User: How can a small binder satisfy a site that mixes greasy side chains, exposed backbone and charged groups? The target is a bacterial GrpB family protein.

Target: MQDKRLQEMTLEELWELFPVVLTPHNPQWSYWAKEEMQLLSSLLAGYNPAINHIGSTAIPNIQSKPIVDILVEVSPDIKLQPIKNILEANGYIGMAQSGNRLSLNKGYTSKGYADKVFHIHIRRFDDNDEILFRDYLIGHPDAAKEYEILKLSLLPKYRHNRDGYTDAKTEFVNRMIKAAKRAFYQVRPSSH

Starting minibinder: MFELPPNFDGDILAIALAAVQILRVQFGSDDFDNINPYDSKERKKLFKLVEELQKEKEKKRKLQ

Here is the predicted structure of the unmutated complex.
């Protein structure tokens, strides 16, 4: 008998299994990411992926949800379904596939979060603004702290509105990505 | 335009998947098997349907 209690729950019970929490930065997250990235590199070796630890767990000294985000970039001429099949055979759960993106997770169980929780983002090469966001906040600790303060301020208001929480962060995140792109590409024709 | 960052709330995606399985197991419905979990309108419809069905199921249980 599988543990089918998740499917027997009320919606309210599901909300309690997967709470929105922020925790102090855990130095172990980089090691969890490294181990998982090595596994992904092995599983997907034939696809020659570029793999990166991204998201808030990749940014030191700020609070984050304890969920390790990993970005996997592959060539645009590679079909995503075989990648999904490989990963689902190896402990990942496919969440969505839309256009040129595939999302999977690991660590969402019928008893709530596992000890290590991963989101895997399969993208085409250069669909990787998350790397710019990571690197910008690593290089700008004041911006990283501002992001942390923003996230903490949103928790009381959006405790039961996860979509609202995500939307409220989007403007800040987009501002930082634009700032990162300006710094990276440095040429401003109108100023020369 | 920029894409949303990778810290999109994966918790809501996992909850949506579990709710689809509730529809299958408790109510025999596959209406949301092909949900786009990034679409907040589809998620809202899913959660509303599950809530309504569970309330009706509980109401019938109390009347027995």
């Amino acid at each position: 008998m599988q543990d089918k209690r998740l499917q027997e729950m009320t919606l309210e019970e599901l909300w309690e299994l997967f709470p929105v929490v922020l925790t102090p930065h855990n130095p172990q997250w980089s090691y969890w990411a490294k181990e998982e990235m090595q596994l992904l590199s092995s599983l997907l070796a034939g696809y020659n992926p570029a793999i990166n630890h991204i998201g808030s767990t990749a940014i030191p000294n700020i609070q984050s949800k304890p969920i390790v985000d990993i970005l996997v970039e592959v060539s645009p001429d590679i079909k995503l379904q075989p990648i999904k099949n490989i990963l689902e055979a190896n402990g990942y759960i496919g969440m969505a596939q839309s256009g040129n993106r595939l999302s999977l997770n690991k660590g969402y169980t019928s008893k709530g979060y596992a000890d290590k929780v991963f989101h895997i983002h399969i993208r085409r090469f250069d669909d990787n603004d998350e790397i710019l966001f990571r690197d910008y906040l690593i290089g700008h600790p004041d911006a990283a702290k501002e992001y942390e303060i923003l996230k903490l301020s949103l928790l009381p208001k959006y405790r039961h509105n996860r979509d609202g929480y995500t939307d409220a962060k989007t403007e800040f995140v987009n501002r930082m990505i634009k700032a990162a792109k300006r710094a990276f590409y440095q040429v401003r024709p109108s100023s020369h | 335009m920029f894409e949303l960052p990778p810290n999109f709330d994966g918790d809501i995606l996992a909850i949506a998947l579990a709710a689809v399985q509730i529809l299958r197991v408790q109510f025999g419905s596959d209406d949301f098997d092909n949900i786009n979990p990034y679409d907040s309108k589809e998620r809202k419809k899913l959660f509303k349907l599950v809530e309504e069905l569970q309330k009706e199921k509980e109401k019938k249980r109390k009347l027995q």

Reply: The starting design, our initial working design, brings two helices and nearby loops to that surface. All structures and binding effects here are computed, not measured.

User: Binder Val25, in the first helix, rests against target Gln7. Does arginine in its place weaken or strengthen binding?

Reply: It is predicted to weaken it. No reliable pose emerges; a long, charged side chain may suit this spot less than compact valine.

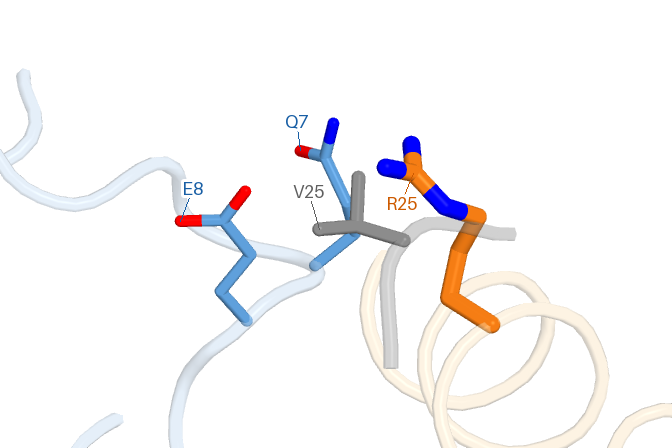
Arginine (orange) in place of Val25 (gray), with target Gln7 and Glu8 (blue). These views use one predicted model apiece and draw its polar contacts as dashes; the text counts only contacts that most of the models share.

User: Ala19, in the same helix, grazes target Leu14. What is the expected effect of phenylalanine in its place?

Reply: Diminished binding. The mutant cannot be placed with confidence, perhaps because the ring lacks room.

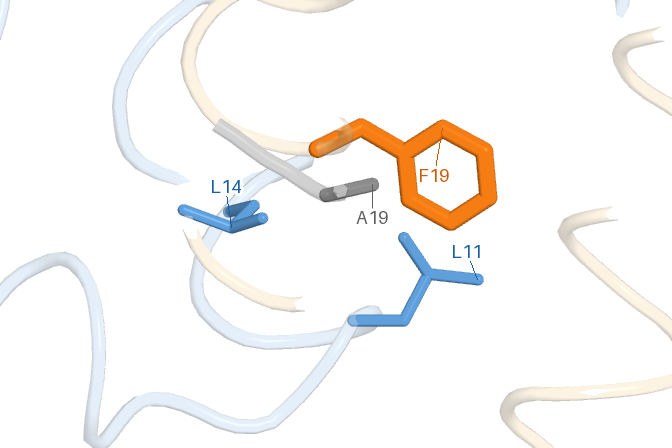
Phenylalanine in place of Ala19, with target Leu11 and Leu14.

User: Binder loop residue Tyr38 touches target Ala96 and hydrogen-bonds to Ser103. Explain briefly how valine in its place changes binding.

Reply: It erodes predicted binding. The pose is uncertain, plausibly because valine has neither tyrosine's reach nor its hydroxyl.

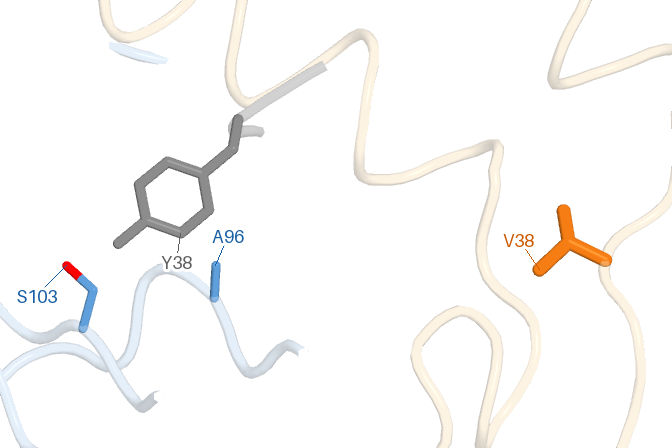
Valine in place of Tyr38, with target Ala96 and Ser103.

User: Phe47, in the second helix, lies against target Leu11 and Trp15. Is binding weaker or stronger with valine in its place?

Reply: Weaker, in the model, with no dependable pose. Valine is probably too short to cover this hydrophobic patch.

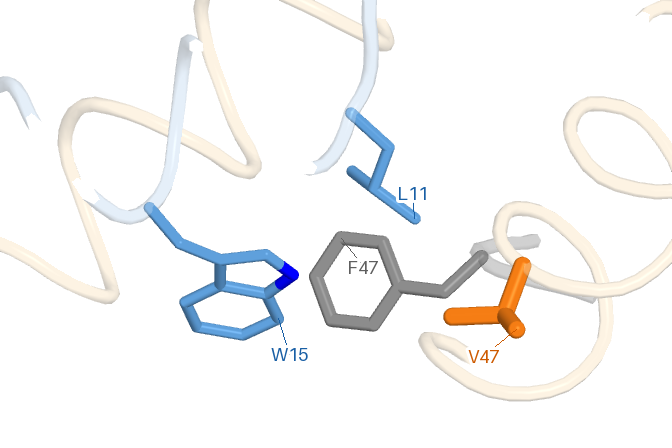
Valine in place of Phe47, with target Leu11 and Trp15.

User: What should I expect from alanine in place of Ile22, a first-helix residue touching target Gln7 and Leu14?

Reply: Binding is expected to diminish. No clear arrangement emerges, and a lone methyl likely leaves a gap where isoleucine fits.

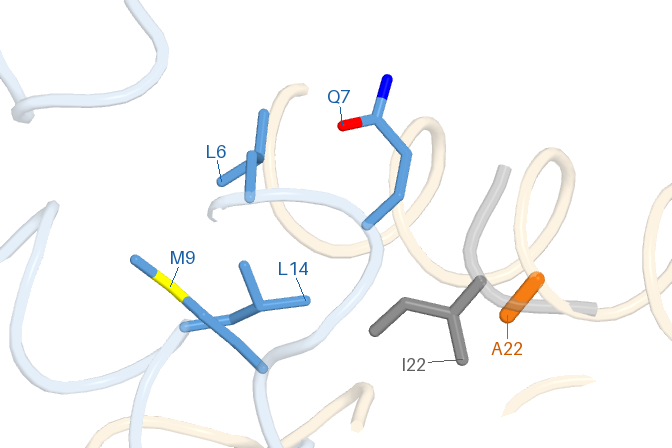
Alanine in place of Ile22, with target Leu6, Gln7, Met9 and Leu14.

User: Ala14, also in that helix, contacts target Tyr108. How does asparagine in its place change binding?

Reply: It leaves predicted binding about as is. Asparagine touches target Met95 as well as Tyr108, and binder Gly10 gains a backbone hydrogen bond to target His119. These additions bring no evident benefit, so the start remains the working design.

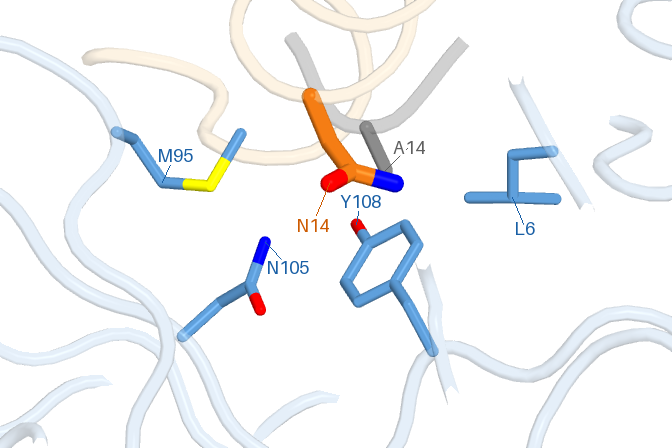
Asparagine in place of Ala14, with target Met95 and Tyr108.

User: Does phenylalanine in place of Tyr38, the partner of target Ala96 and Ser103, weaken or strengthen binding?

Reply: It weakens modelled binding and leaves the pose unresolved. Phenylalanine keeps the ring, so the hydroxyl's bond to target Ser103 probably matters, consistent with the valine mutant.

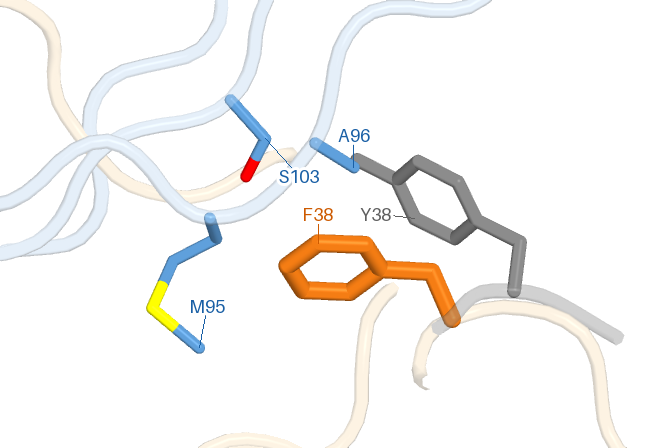
Phenylalanine in place of Tyr38, with target Met95, Ala96 and Ser103.

User: Binder loop residue Leu4 only brushes target Arg101, Arg123 and Glu130. What is expected of phenylalanine in its place?

Reply: Enhanced predicted binding, making this mutant the working design. The ring meets target Ser98 and Arg101, and its flat face may suit arginine's planar end. Elsewhere, binder Lys44 reaches target Asp163, while binder Asp11 loses its backbone hydrogen bond to target Tyr108 and binder Ile12 leaves target Trp15.

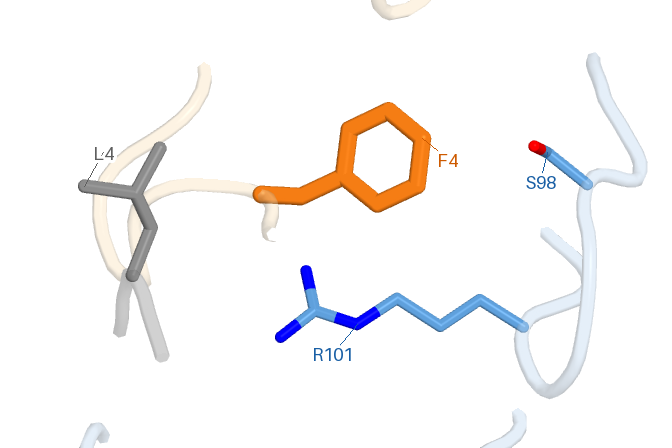
Phenylalanine in place of Leu4, with target Ser98 and Arg101.

User: Binder Phe47 now rests on target Leu11. What does leucine in its place do?

Reply: It sharply erodes computed binding, leaving no trustworthy pose. Taken with valine, this suggests that the patch needs a broad aromatic surface beyond mere greasiness.

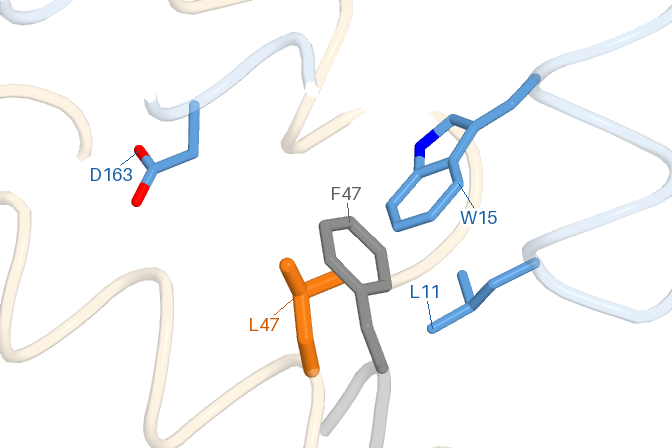
Leucine in place of Phe47, with target Leu11, Trp15 and Asp163.

User: Gln54, in the second helix, touches target Thr10 and hydrogen-bonds to the backbone of Met9 and Leu11. Does methionine in its place weaken or strengthen binding?

Reply: It greatly weakens predicted binding, and the placement is uncertain. Methionine has similar length but lacks the amide, which probably anchors this stretch by donating and accepting hydrogen bonds.

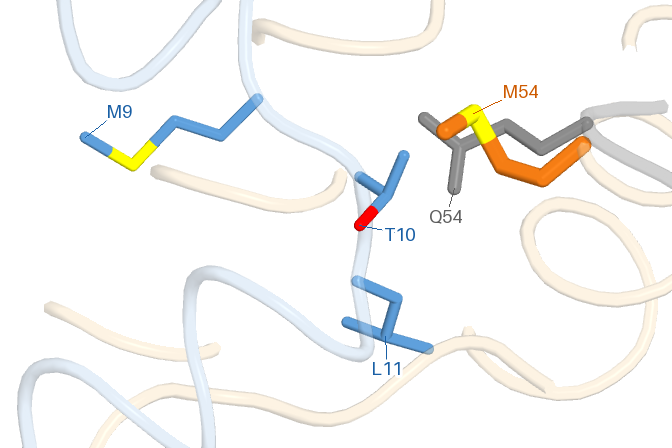
Methionine in place of Gln54, with target Met9, Thr10 and Leu11.

User: Leu17, in the first helix, skims target Ile93, Gly94 and Met95. What is the expected effect of serine in its place?

Reply: Binding is expected to improve greatly, and the substitution joins Phe4 in the working design. Serine and binder Ala14 settle against target Met95, binder Ile12 regains target Trp15, and binder Asn36 hydrogen-bonds to target Ser98. A smaller side chain may let the helix seat better against the target's strand.

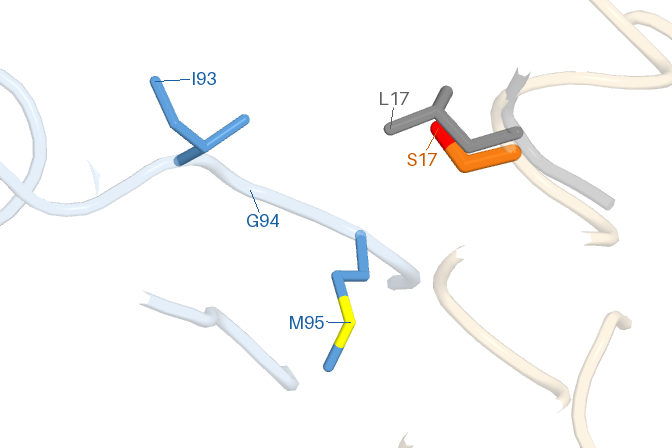
Serine in place of Leu17, with target Ile93, Gly94 and Met95.

User: Gly10, early in that helix, has marginal contact with target Met95, Tyr108 and His119. How does phenylalanine in its place change binding?

Reply: It erodes modelled binding. The ring reaches target His119 and His121, but binder Tyr38 loses its contact with target Gln97 and its bond to the Ser103 backbone. Accommodating the rigid ring may disturb that loop's fit.

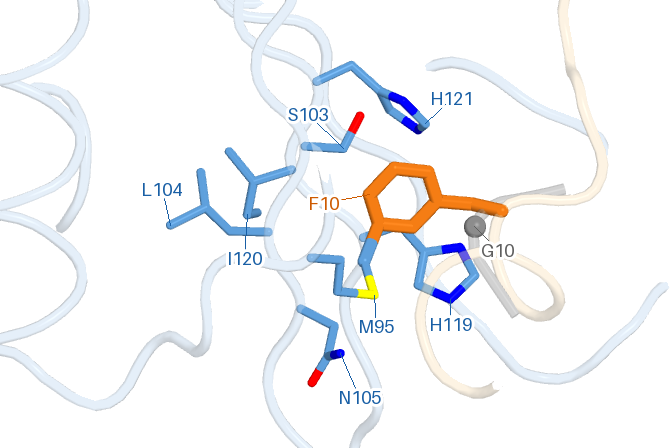
Phenylalanine in place of Gly10, with target Met95, Ser103, His119 and His121.

User: Binder loop residue Asn7 scarcely reaches target Gly55 and Glu130. Does aspartate in its place weaken or strengthen binding?

Reply: Neither; predicted binding is about steady, so asparagine stays. Aspartate hydrogen-bonds to target Ser56 and Tyr147 and touches Phe133, but repulsion from nearby target Asp69 may cancel the gain.

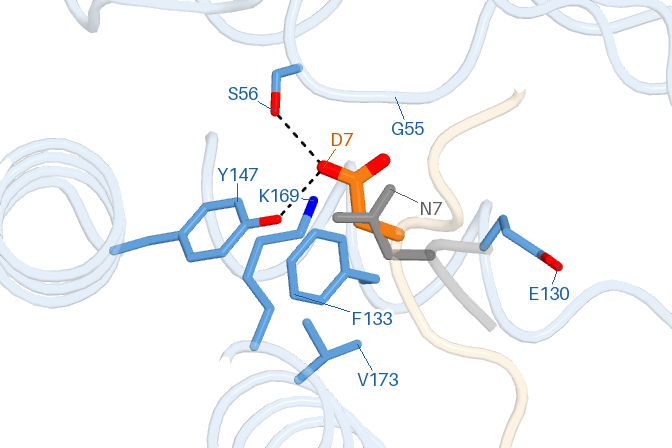
Aspartate in place of Asn7, with target Ser56, Phe133 and Tyr147.

User: What should I expect from tyrosine in place of Gln54, which still holds the target backbone at Met9 and Leu11?

Reply: Greatly diminished binding is predicted. Tyrosine touches target Thr10 and Leu11 and keeps the Leu11 backbone bond, but loses the one to Met9. The pose shifts, costing first-helix contacts with target Trp15, Met95 and Ala96. As with methionine, the amide's two-way bonding seems hard to replace.

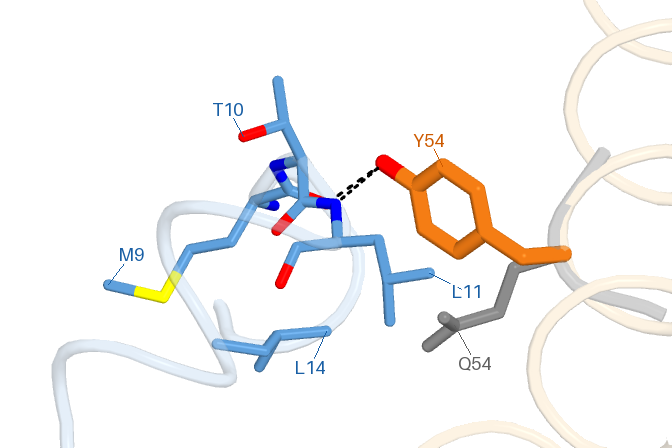
Tyrosine in place of Gln54, with target Met9, Thr10, Leu11 and Leu14.

User: Ala18, in the first helix, lightly touches target Leu14. Explain briefly how leucine in its place changes binding.

Reply: It boosts predicted binding and enters the working design. Leucine nestles against target Leu6 and Leu14, probably filling hydrophobic space. That apparently outweighs lost packing between binder Ala14 and target Met95, and between binder Lys44 and target Asp163.

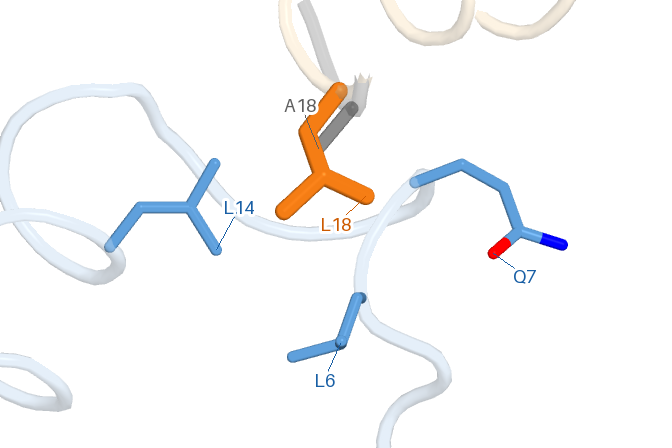
Leucine in place of Ala18, with target Leu6, Gln7 and Leu14.

User: Binder Gly10 now grazes target Met95, Tyr108, His119 and His121. Does glutamine in its place weaken or strengthen binding?

Reply: Neither appreciably, in the model, so glycine stays. Glutamine hydrogen-bonds to target Ser103 and His121, but binder Tyr38 loses its bond to the target Ala96 backbone, and binder Asn36 its packing against target Ser98. As with phenylalanine, gains here seem to come at that loop's expense.

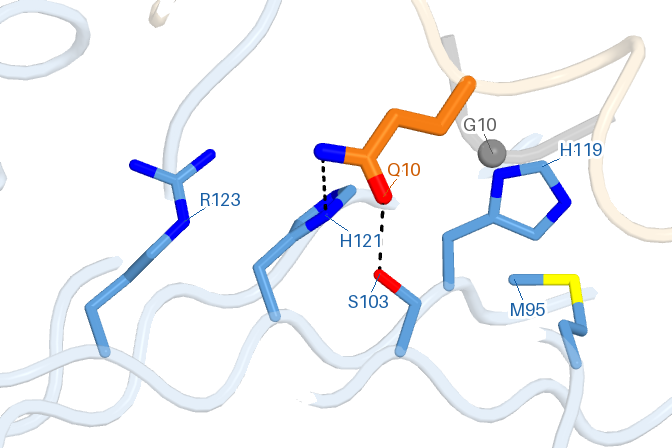
Glutamine in place of Gly10, with target Ser103, His119 and His121.

User: Which design is best overall?

Reply: The one with phenylalanine in place of Leu4, serine in place of Leu17 and leucine in place of Ala18. It is predicted to bind far better than the start, with a confidently modelled interface.

Final sequence: MFEFPPNFDGDILAIASLAVQILRVQFGSDDFDNINPYDSKERKKLFKLVEELQKEKEKKRKLQ

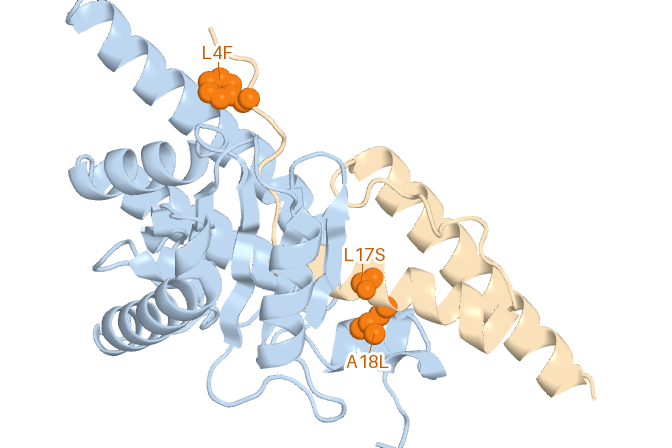
The final complex, with the target pale blue, the binder pale orange and the substituted side chains as orange spheres.

User: What does this target want from a binder?

Reply: The predictions favor hydrophobic side chains against the target's N-terminal helices: binder Ile12, Ile15, Leu18, Ile22, Val25 and an aromatic Phe47. They favor precise polar partners too, namely the hydroxyl of binder Tyr38 at target Ser103, and the amides of binder Gln26 and Gln54 along the target backbone. Small serine suits binder position 17, and phenylalanine position 4, although that ring is not among the final model's main contacts.

Modelled salt bridges, untested by substitution, join binder Asp9 and Asp11 to target Lys65, and binder Arg43 and Lys44 to target Asp163.

On the binder, the predictions argue against shrinking Ile22 or Phe47, removing Tyr38's hydroxyl or Gln54's amide, putting phenylalanine at 10 or 19, or placing arginine at 25. Extra hydrogen bonds alone do not assure better predicted binding.